# A Minibinder on the Face of Ribonuclease H

The binder covered a broad patch of ribonuclease H: an exposed strand, a cluster of acidic side chains, and the neighboring helices and loops. It had 63 residues, arranged as a long N-terminal loop and two helices.

Target sequence: MTEIVEIFTDGACRGNPGPGGWGALLCYQGREKTLSGAESKTTNNRMELMAAIRALETLKRPCRVHLTTDSQYLRQGITCWLSNWKRRGWKTANRQPVKNIDLWQRLDQVAAQHRIEWFWVRGHEGHPGNERADALARSAITNGEEK

Starting binder: QAGRPPDVEPIKPGMSKREAARSLIESIRERLVQLARTTDPEDRASIRNKIESLLEQLEEVLQ

Here is the predicted structure of the unmutated complex.
């Protein structure tokens, strides 16, 4: 109950749109669980969102979560866009569609079930959890793994 | 003893447009370094795609 589920997520995509994959590493009480999946026609931003969504959805009870990402897209959504969209009923001020609204709404709903602290890491070398999540995402594209 | 850059930071609400733009530019620079070190063509395509996504985000911030 006092321990934290550590989650590391990443996405990858070889086109815009094109073949993409997502990966997540979950660590709890010295145990690890990996998740990954692929989609044949997607975007990098959708895969980054999907990694976080699927990692949180696999949790069967309310958890205390530390989630680390190198995604600036996810970071900006969490720090700014999501609160504005929710306040405005998921409508932009300029009648522009909310891009990836389907995944943003799904993330918002699943994240509300847990106590989450979000962390950002530079997308370079040296962070083992993030590198493992990146490798999972890239491997999923090559292996054609499905959710 | 060499200084150590921060590797992990909490995501906090309230990032300004200027802060967001600066952070996006730095992420682009880091991905360019990564690309320069990567030889596998599929991995290079993935890195280029991440750079394109960051550029799109930067354009949105600068509007």

All structures and binding outcomes here came from computational prediction, and none was measured in an assay. Each variant was compared with the parent sequence, meaning the best design up to that point.

## The target's strand and the binder's second helix

The first variant was I11Y/K50R. Binder Ile11 had lain against target Arg75, Ile78 and Trp118 through Trp120, pairing backbones with Trp118. Binder Lys50 had formed salt bridges with target Asp10 and Glu48 and hydrogen bonds with Gly11 and Asn44. The variant was predicted to bind far less readily, with no reliable placement on the target. Either larger side chain may have crowded its site.

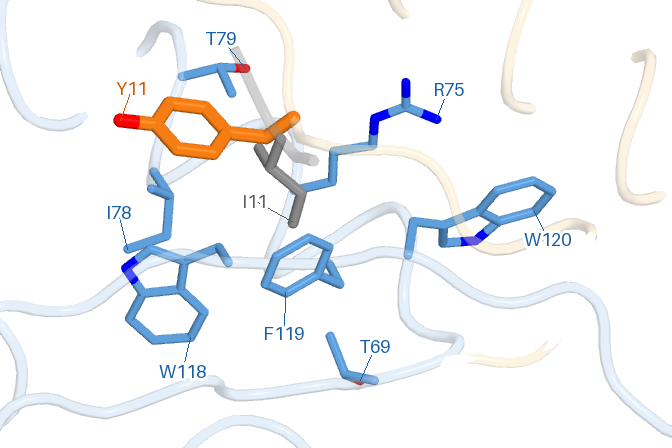
I11Y near target Arg75, Ile78 and Trp120, with the old side chain gray, the new one orange and target residues blue. Throughout, dashed lines are the polar contacts of just the one model drawn; only those that persist from model to model count as bonds in the text.

Q57D replaced a glutamine that touched target Gln72 and hydrogen-bonded to Gln76 and the Tyr73 backbone. This variant was predicted to bind worse. Asp57 still touched Tyr73 but bonded to target Asn45, while binder Ser53 lost its own bond to Asn45. The shorter side chain apparently gave up more than it gained here.

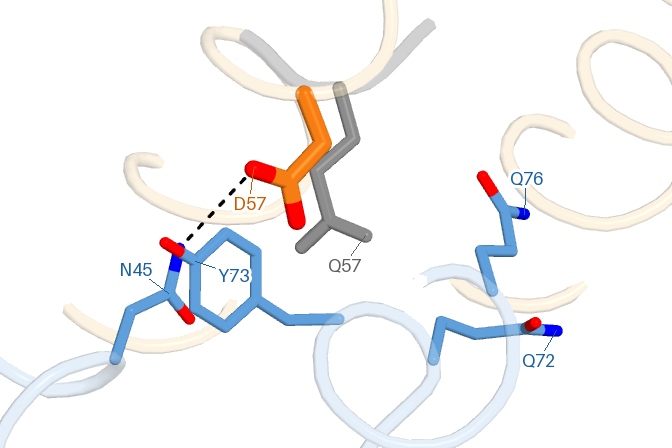
Q57D beside target Asn45, Gln72, Tyr73 and Gln76.

E60A trimmed a glutamate with no steady target contact. Predicted binding resembled the parent's. Ala60 made no steady contact either, and the parent stayed.

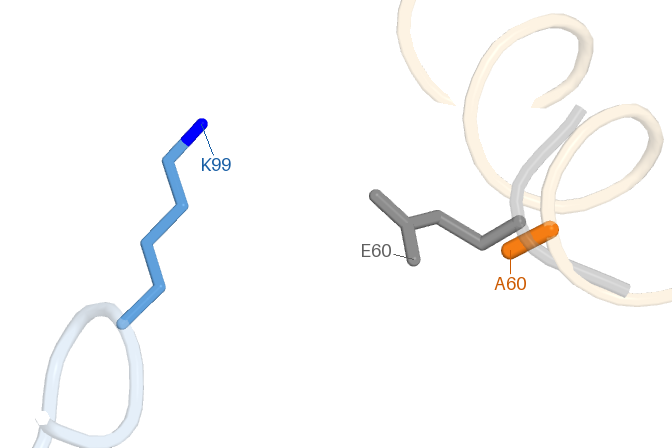
E60A near target Lys99.

S53Q lengthened the serine that hydrogen-bonded to target Asn45. The change sharply reduced predicted binding and left no dependable model of the complex. Glutamine may have been too large for the space.

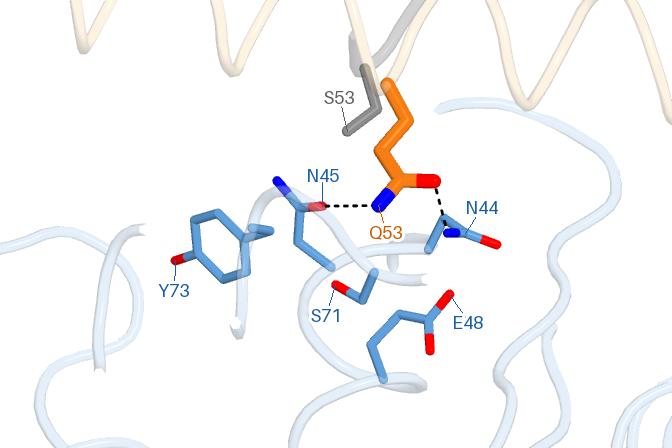
S53Q among target Asn44, Asn45, Glu48 and Tyr73.

S53T kept that serine's hydroxyl and added a methyl group. Binding was expected to weaken. Thr53 only grazed target Asn44 and Asn45, and binder Gln57 lost its bond to target Gln76. Both substitutions suggested a site with little room beyond serine.

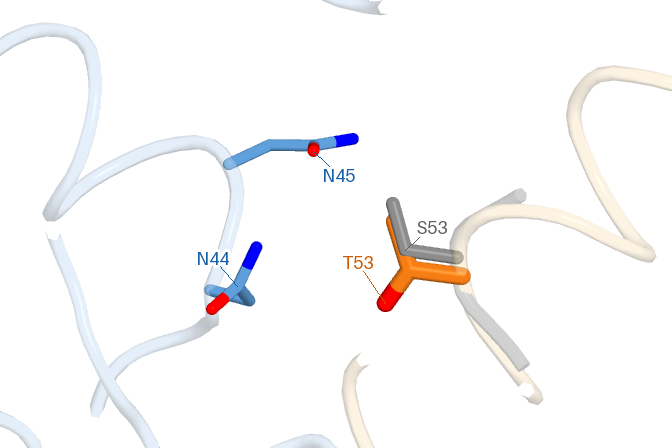
S53T beside target Asn44 and Asn45.

## The binder's loop and flanking helices

I11P/S23R/E52R altered the strand-pairing Ile11, a serine hydrogen-bonded to target Gln72 and Arg75, and a glutamate that brushed target Asn16. The predicted effect was a large loss, with no trustworthy pose. Proline lacks a backbone NH for strand pairing, and Arg23 could have repelled target Arg75, but neither change was tested alone.

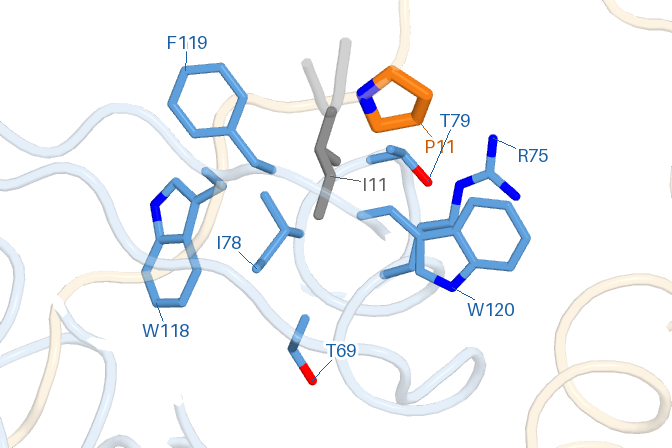
I11P, with the variant laid onto the earlier design's pose, near target Arg75, Ile78 and Trp118.

I11A/N49D shrank the same isoleucine and charged an asparagine that bonded to the backbone of target Cys13 and Gly15. The binder was predicted to engage far less readily and could not be placed with confidence. Lost hydrophobic contact or a missing hydrogen-bond donor could each have contributed.

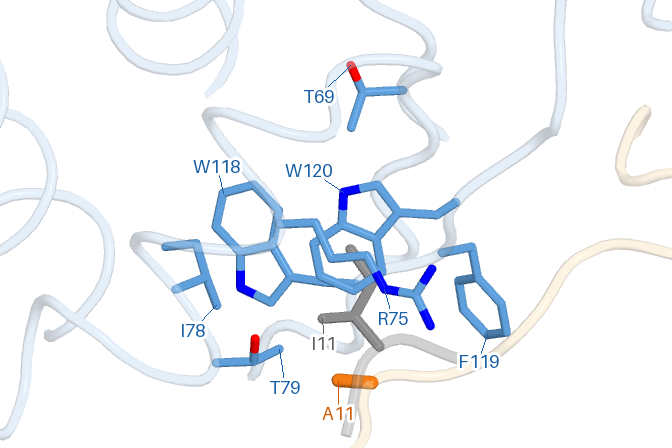
I11A near target Ile78, Trp118, Phe119 and Trp120.

E26Q neutralized a glutamate that scarcely reached target Arg122. The variant was predicted to bind about as well and was not kept. Gln26 stayed equally peripheral, so the charge probably mattered little.

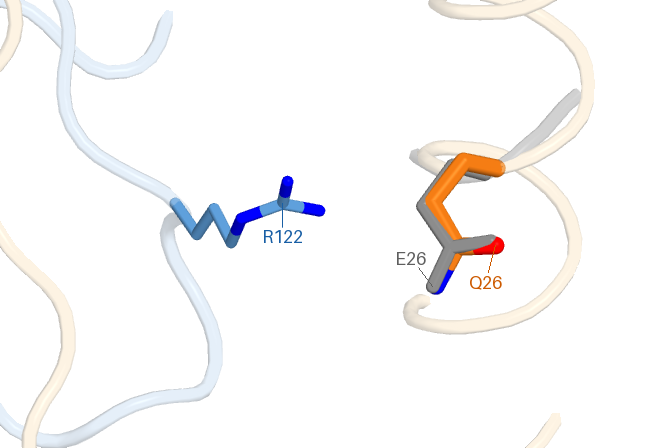
E26Q near target Arg122.

P6L/E9D/K50E changed a proline without steady contacts, a glutamate that paired with target Arg75 and the Trp120 backbone, and the lysine at the acidic cluster. Predicted binding trailed far behind the parent's, and no convincing complex emerged. Glu50 facing target Asp10 and Glu48 was a plausible cause, though not an isolated one.

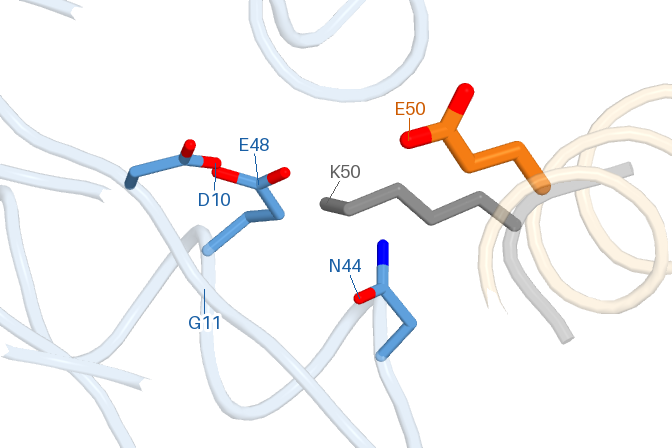
K50E among target Asp10, Gly11, Asn44 and Glu48.

E9R/K50P replaced the same partners of target Arg75 and the acidic cluster. The pair greatly reduced predicted binding, leaving the pose uncertain. Arg9 could have repelled Arg75, while Pro50 removed a charge and probably distorted its helix.

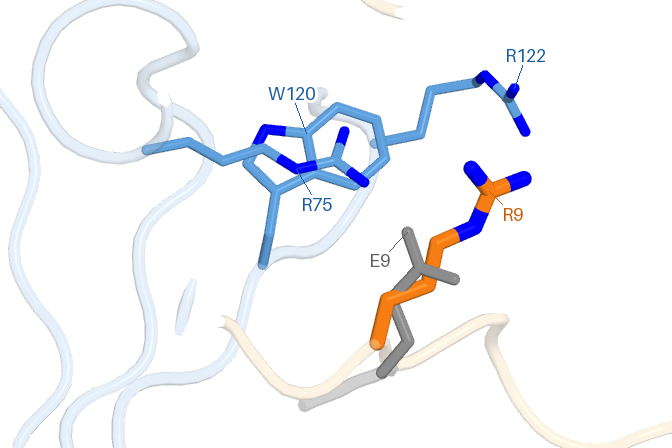
E9R near target Arg75, Trp120 and Arg122.

## The edges of the interface

E60S swapped the noncontacting glutamate for serine. Binding was expected to weaken greatly, and the model found no reliable pose. The contacts did not explain this, especially since alanine had been tolerated.

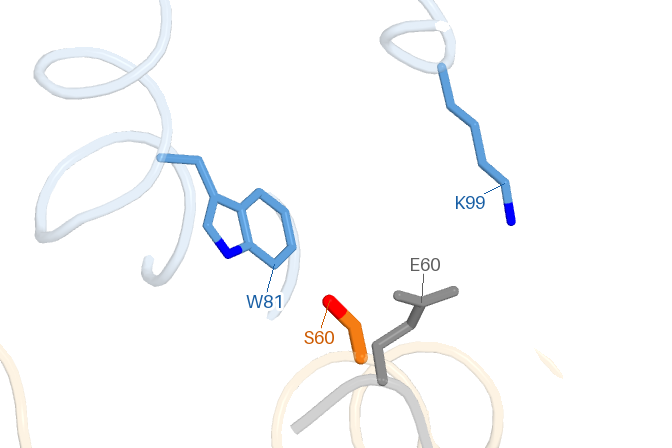
E60S, with the variant laid onto the earlier design's pose, near target Trp81 and Lys99.

D7I/E60M changed that glutamate and an aspartate that skimmed target Trp120, Val121 and Arg122. Predicted binding improved, and this became the parent sequence. Ile7 rested against Arg122 and paired backbones with it, while Met60 had no steady contact. Longer strand pairing may have helped, but the changes were not separated.

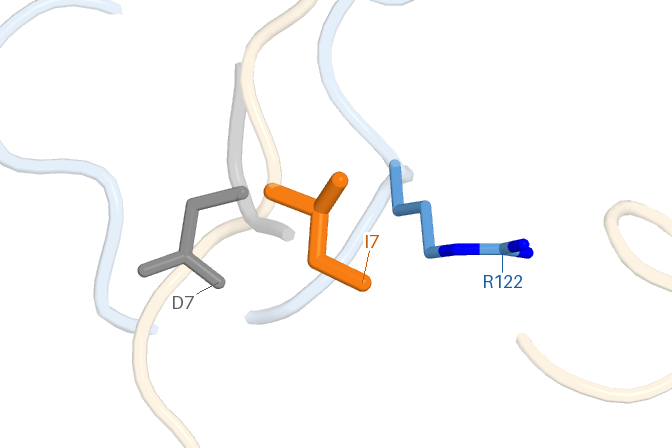
D7I beside target Arg122.

E52S shortened the glutamate that brushed target Asn16. The binder was predicted to engage as before, so the parent stayed. Ser52 made no steady contact, suggesting that little had been at stake.

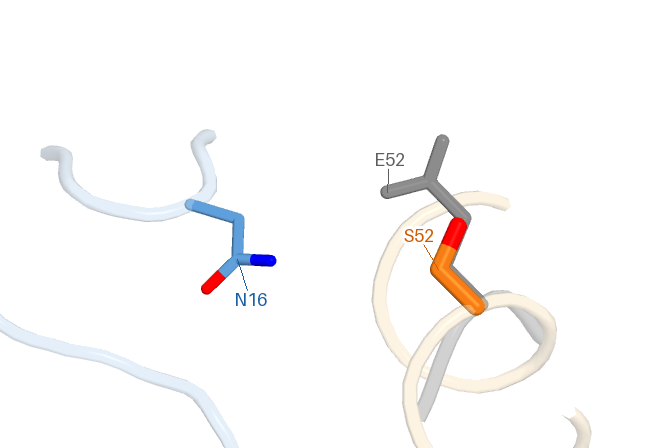
E52S near target Asn16.

## The helical face

E30D/N49A/Q57D shortened three binder residues. Glu30 had paired with target Arg122 and touched His124, Asn49 had bonded to the Cys13 and Gly15 backbone, and Gln57 had engaged Gln72, Tyr73 and Gln76. The variant was predicted to bind better and became the parent.

Asp30 kept the salt bridge, Ala49 sat against target Gly15, and Asp57 bonded to Asn45 while touching Tyr73. Binder Val61 gained contact with target Gln76, but Ile7's backbone bond disappeared, as did salt bridges to target Glu125 and Arg138. The contacts did not clearly explain the gain. Since Q57D alone had hurt earlier, its effect either depended on context or was outweighed.

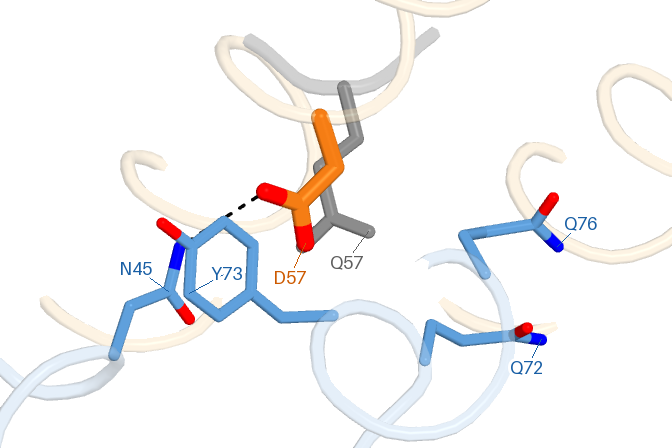
Q57D beside target Asn45, Gln72, Tyr73 and Gln76.

E52S was tried on this parent, where Glu52 lay against target Asn16. Predicted binding resembled the parent's, and the change was not kept. Ser52 hydrogen-bonded to Asn16 and binder Ala49 reached target Cys13, apparently without net benefit.

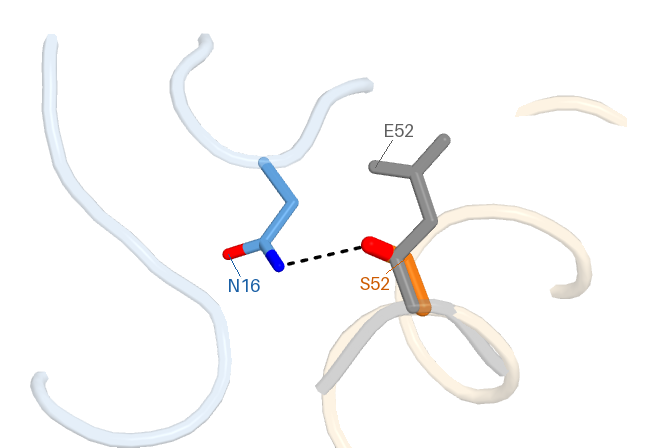
E52S beside target Asn16.

M15Y/S23Q replaced a methionine touching target Arg75 and the serine bonded to Gln72 and Arg75. Together they reduced predicted binding. Tyr15 touched target Thr79 instead. Gln23 kept the backbone bond to Gln72 but traded serine's other hydrogen bonds for one to Gln76, while binder Val61 lost that contact. The larger residues may have disturbed a close fit.

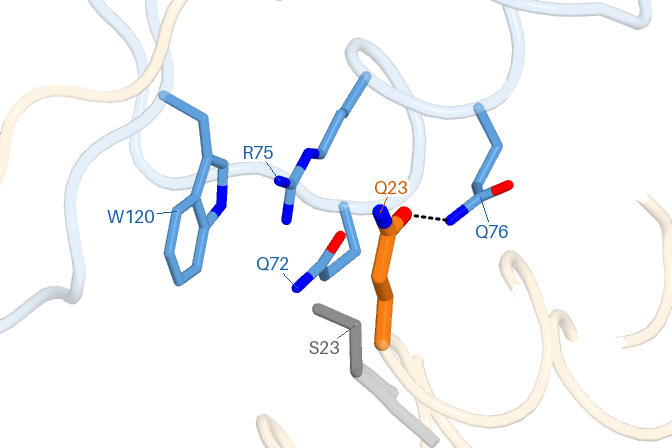
S23Q among target Gln72, Arg75, Gln76 and Trp120.

S46I enlarged a serine that lightly touched target Cys13 and Arg14. Binding was expected to strengthen, and the variant became the parent. Ile46 nestled against target Ala12, Arg14 and Arg138, although binder Glu52 lost contact with target Asn16. Isoleucine probably filled spare room beside the alanine and the arginines' nonpolar stems.

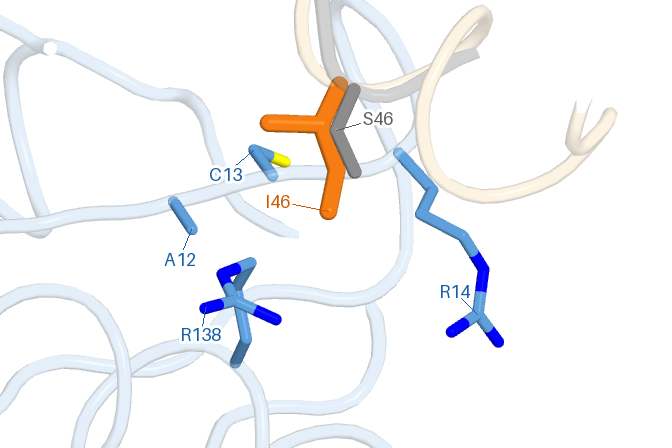
S46I among target Ala12, Cys13, Arg14 and Arg138.

E9Q/E26R/E42R removed glutamates that formed a salt bridge with target Arg75, grazed Arg122 and formed a salt bridge with Arg14, respectively. The predicted effect was about neutral, and the parent stayed. Gln9 hydrogen-bonded to Arg75 and kept its Trp120 contacts, while Arg26 and Arg42 sat near like charges. Solvent may have screened that repulsion.

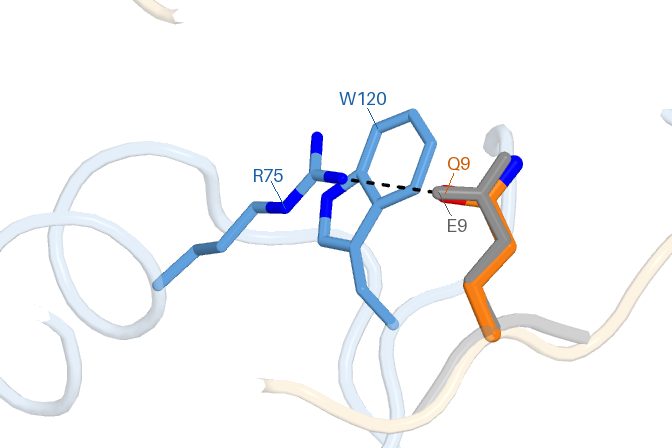
E9Q beside target Arg75 and Trp120.

## What this surface asks of a binder

The best design carried D7I/E30D/S46I/N49A/Q57D/E60M. It was predicted to bind far better than the starting binder, with a confidently modelled interface in which Met60 touched target Trp81 and Trp85.

Final binder: QAGRPPIVEPIKPGMSKREAARSLIESIRDRLVQLARTTDPEDRAIIRAKIESLLEDLEMVLQ

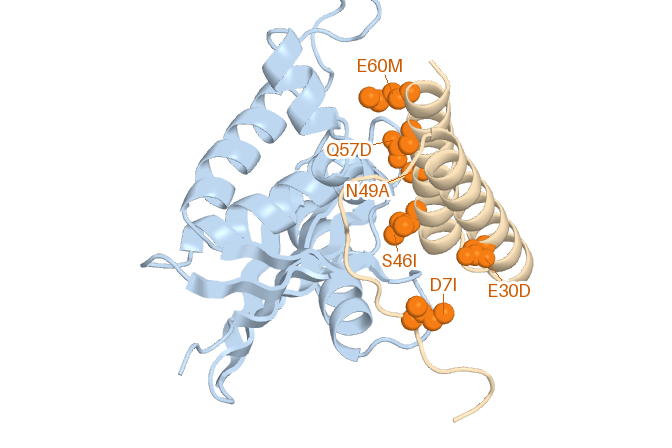
The final complex, with the target pale blue, the binder pale orange and side chains that differ from the start as orange spheres.

The predictions favored a binder loop that paired with the target's strand through positions 9 and 11, with isoleucine at 11 and glutamate or glutamine at 9. They also favored lysine at 50, facing target Asp10 and Glu48. Every variant altering Ile11 or Lys50 fared far worse, although each included other changes.

Along the helices, the clearest predicted gain came from hydrophobic isoleucine at 46. Small serines suited 23 and 53, an acid at 30 met target Arg122, and Ala49 and Asp57 succeeded as part of a combination. Positions 26, 42 and 52 appeared tolerant. The predictions argued against enlarging Ser53, placing serine at 60, or introducing Asp57 alone into the starting sequence.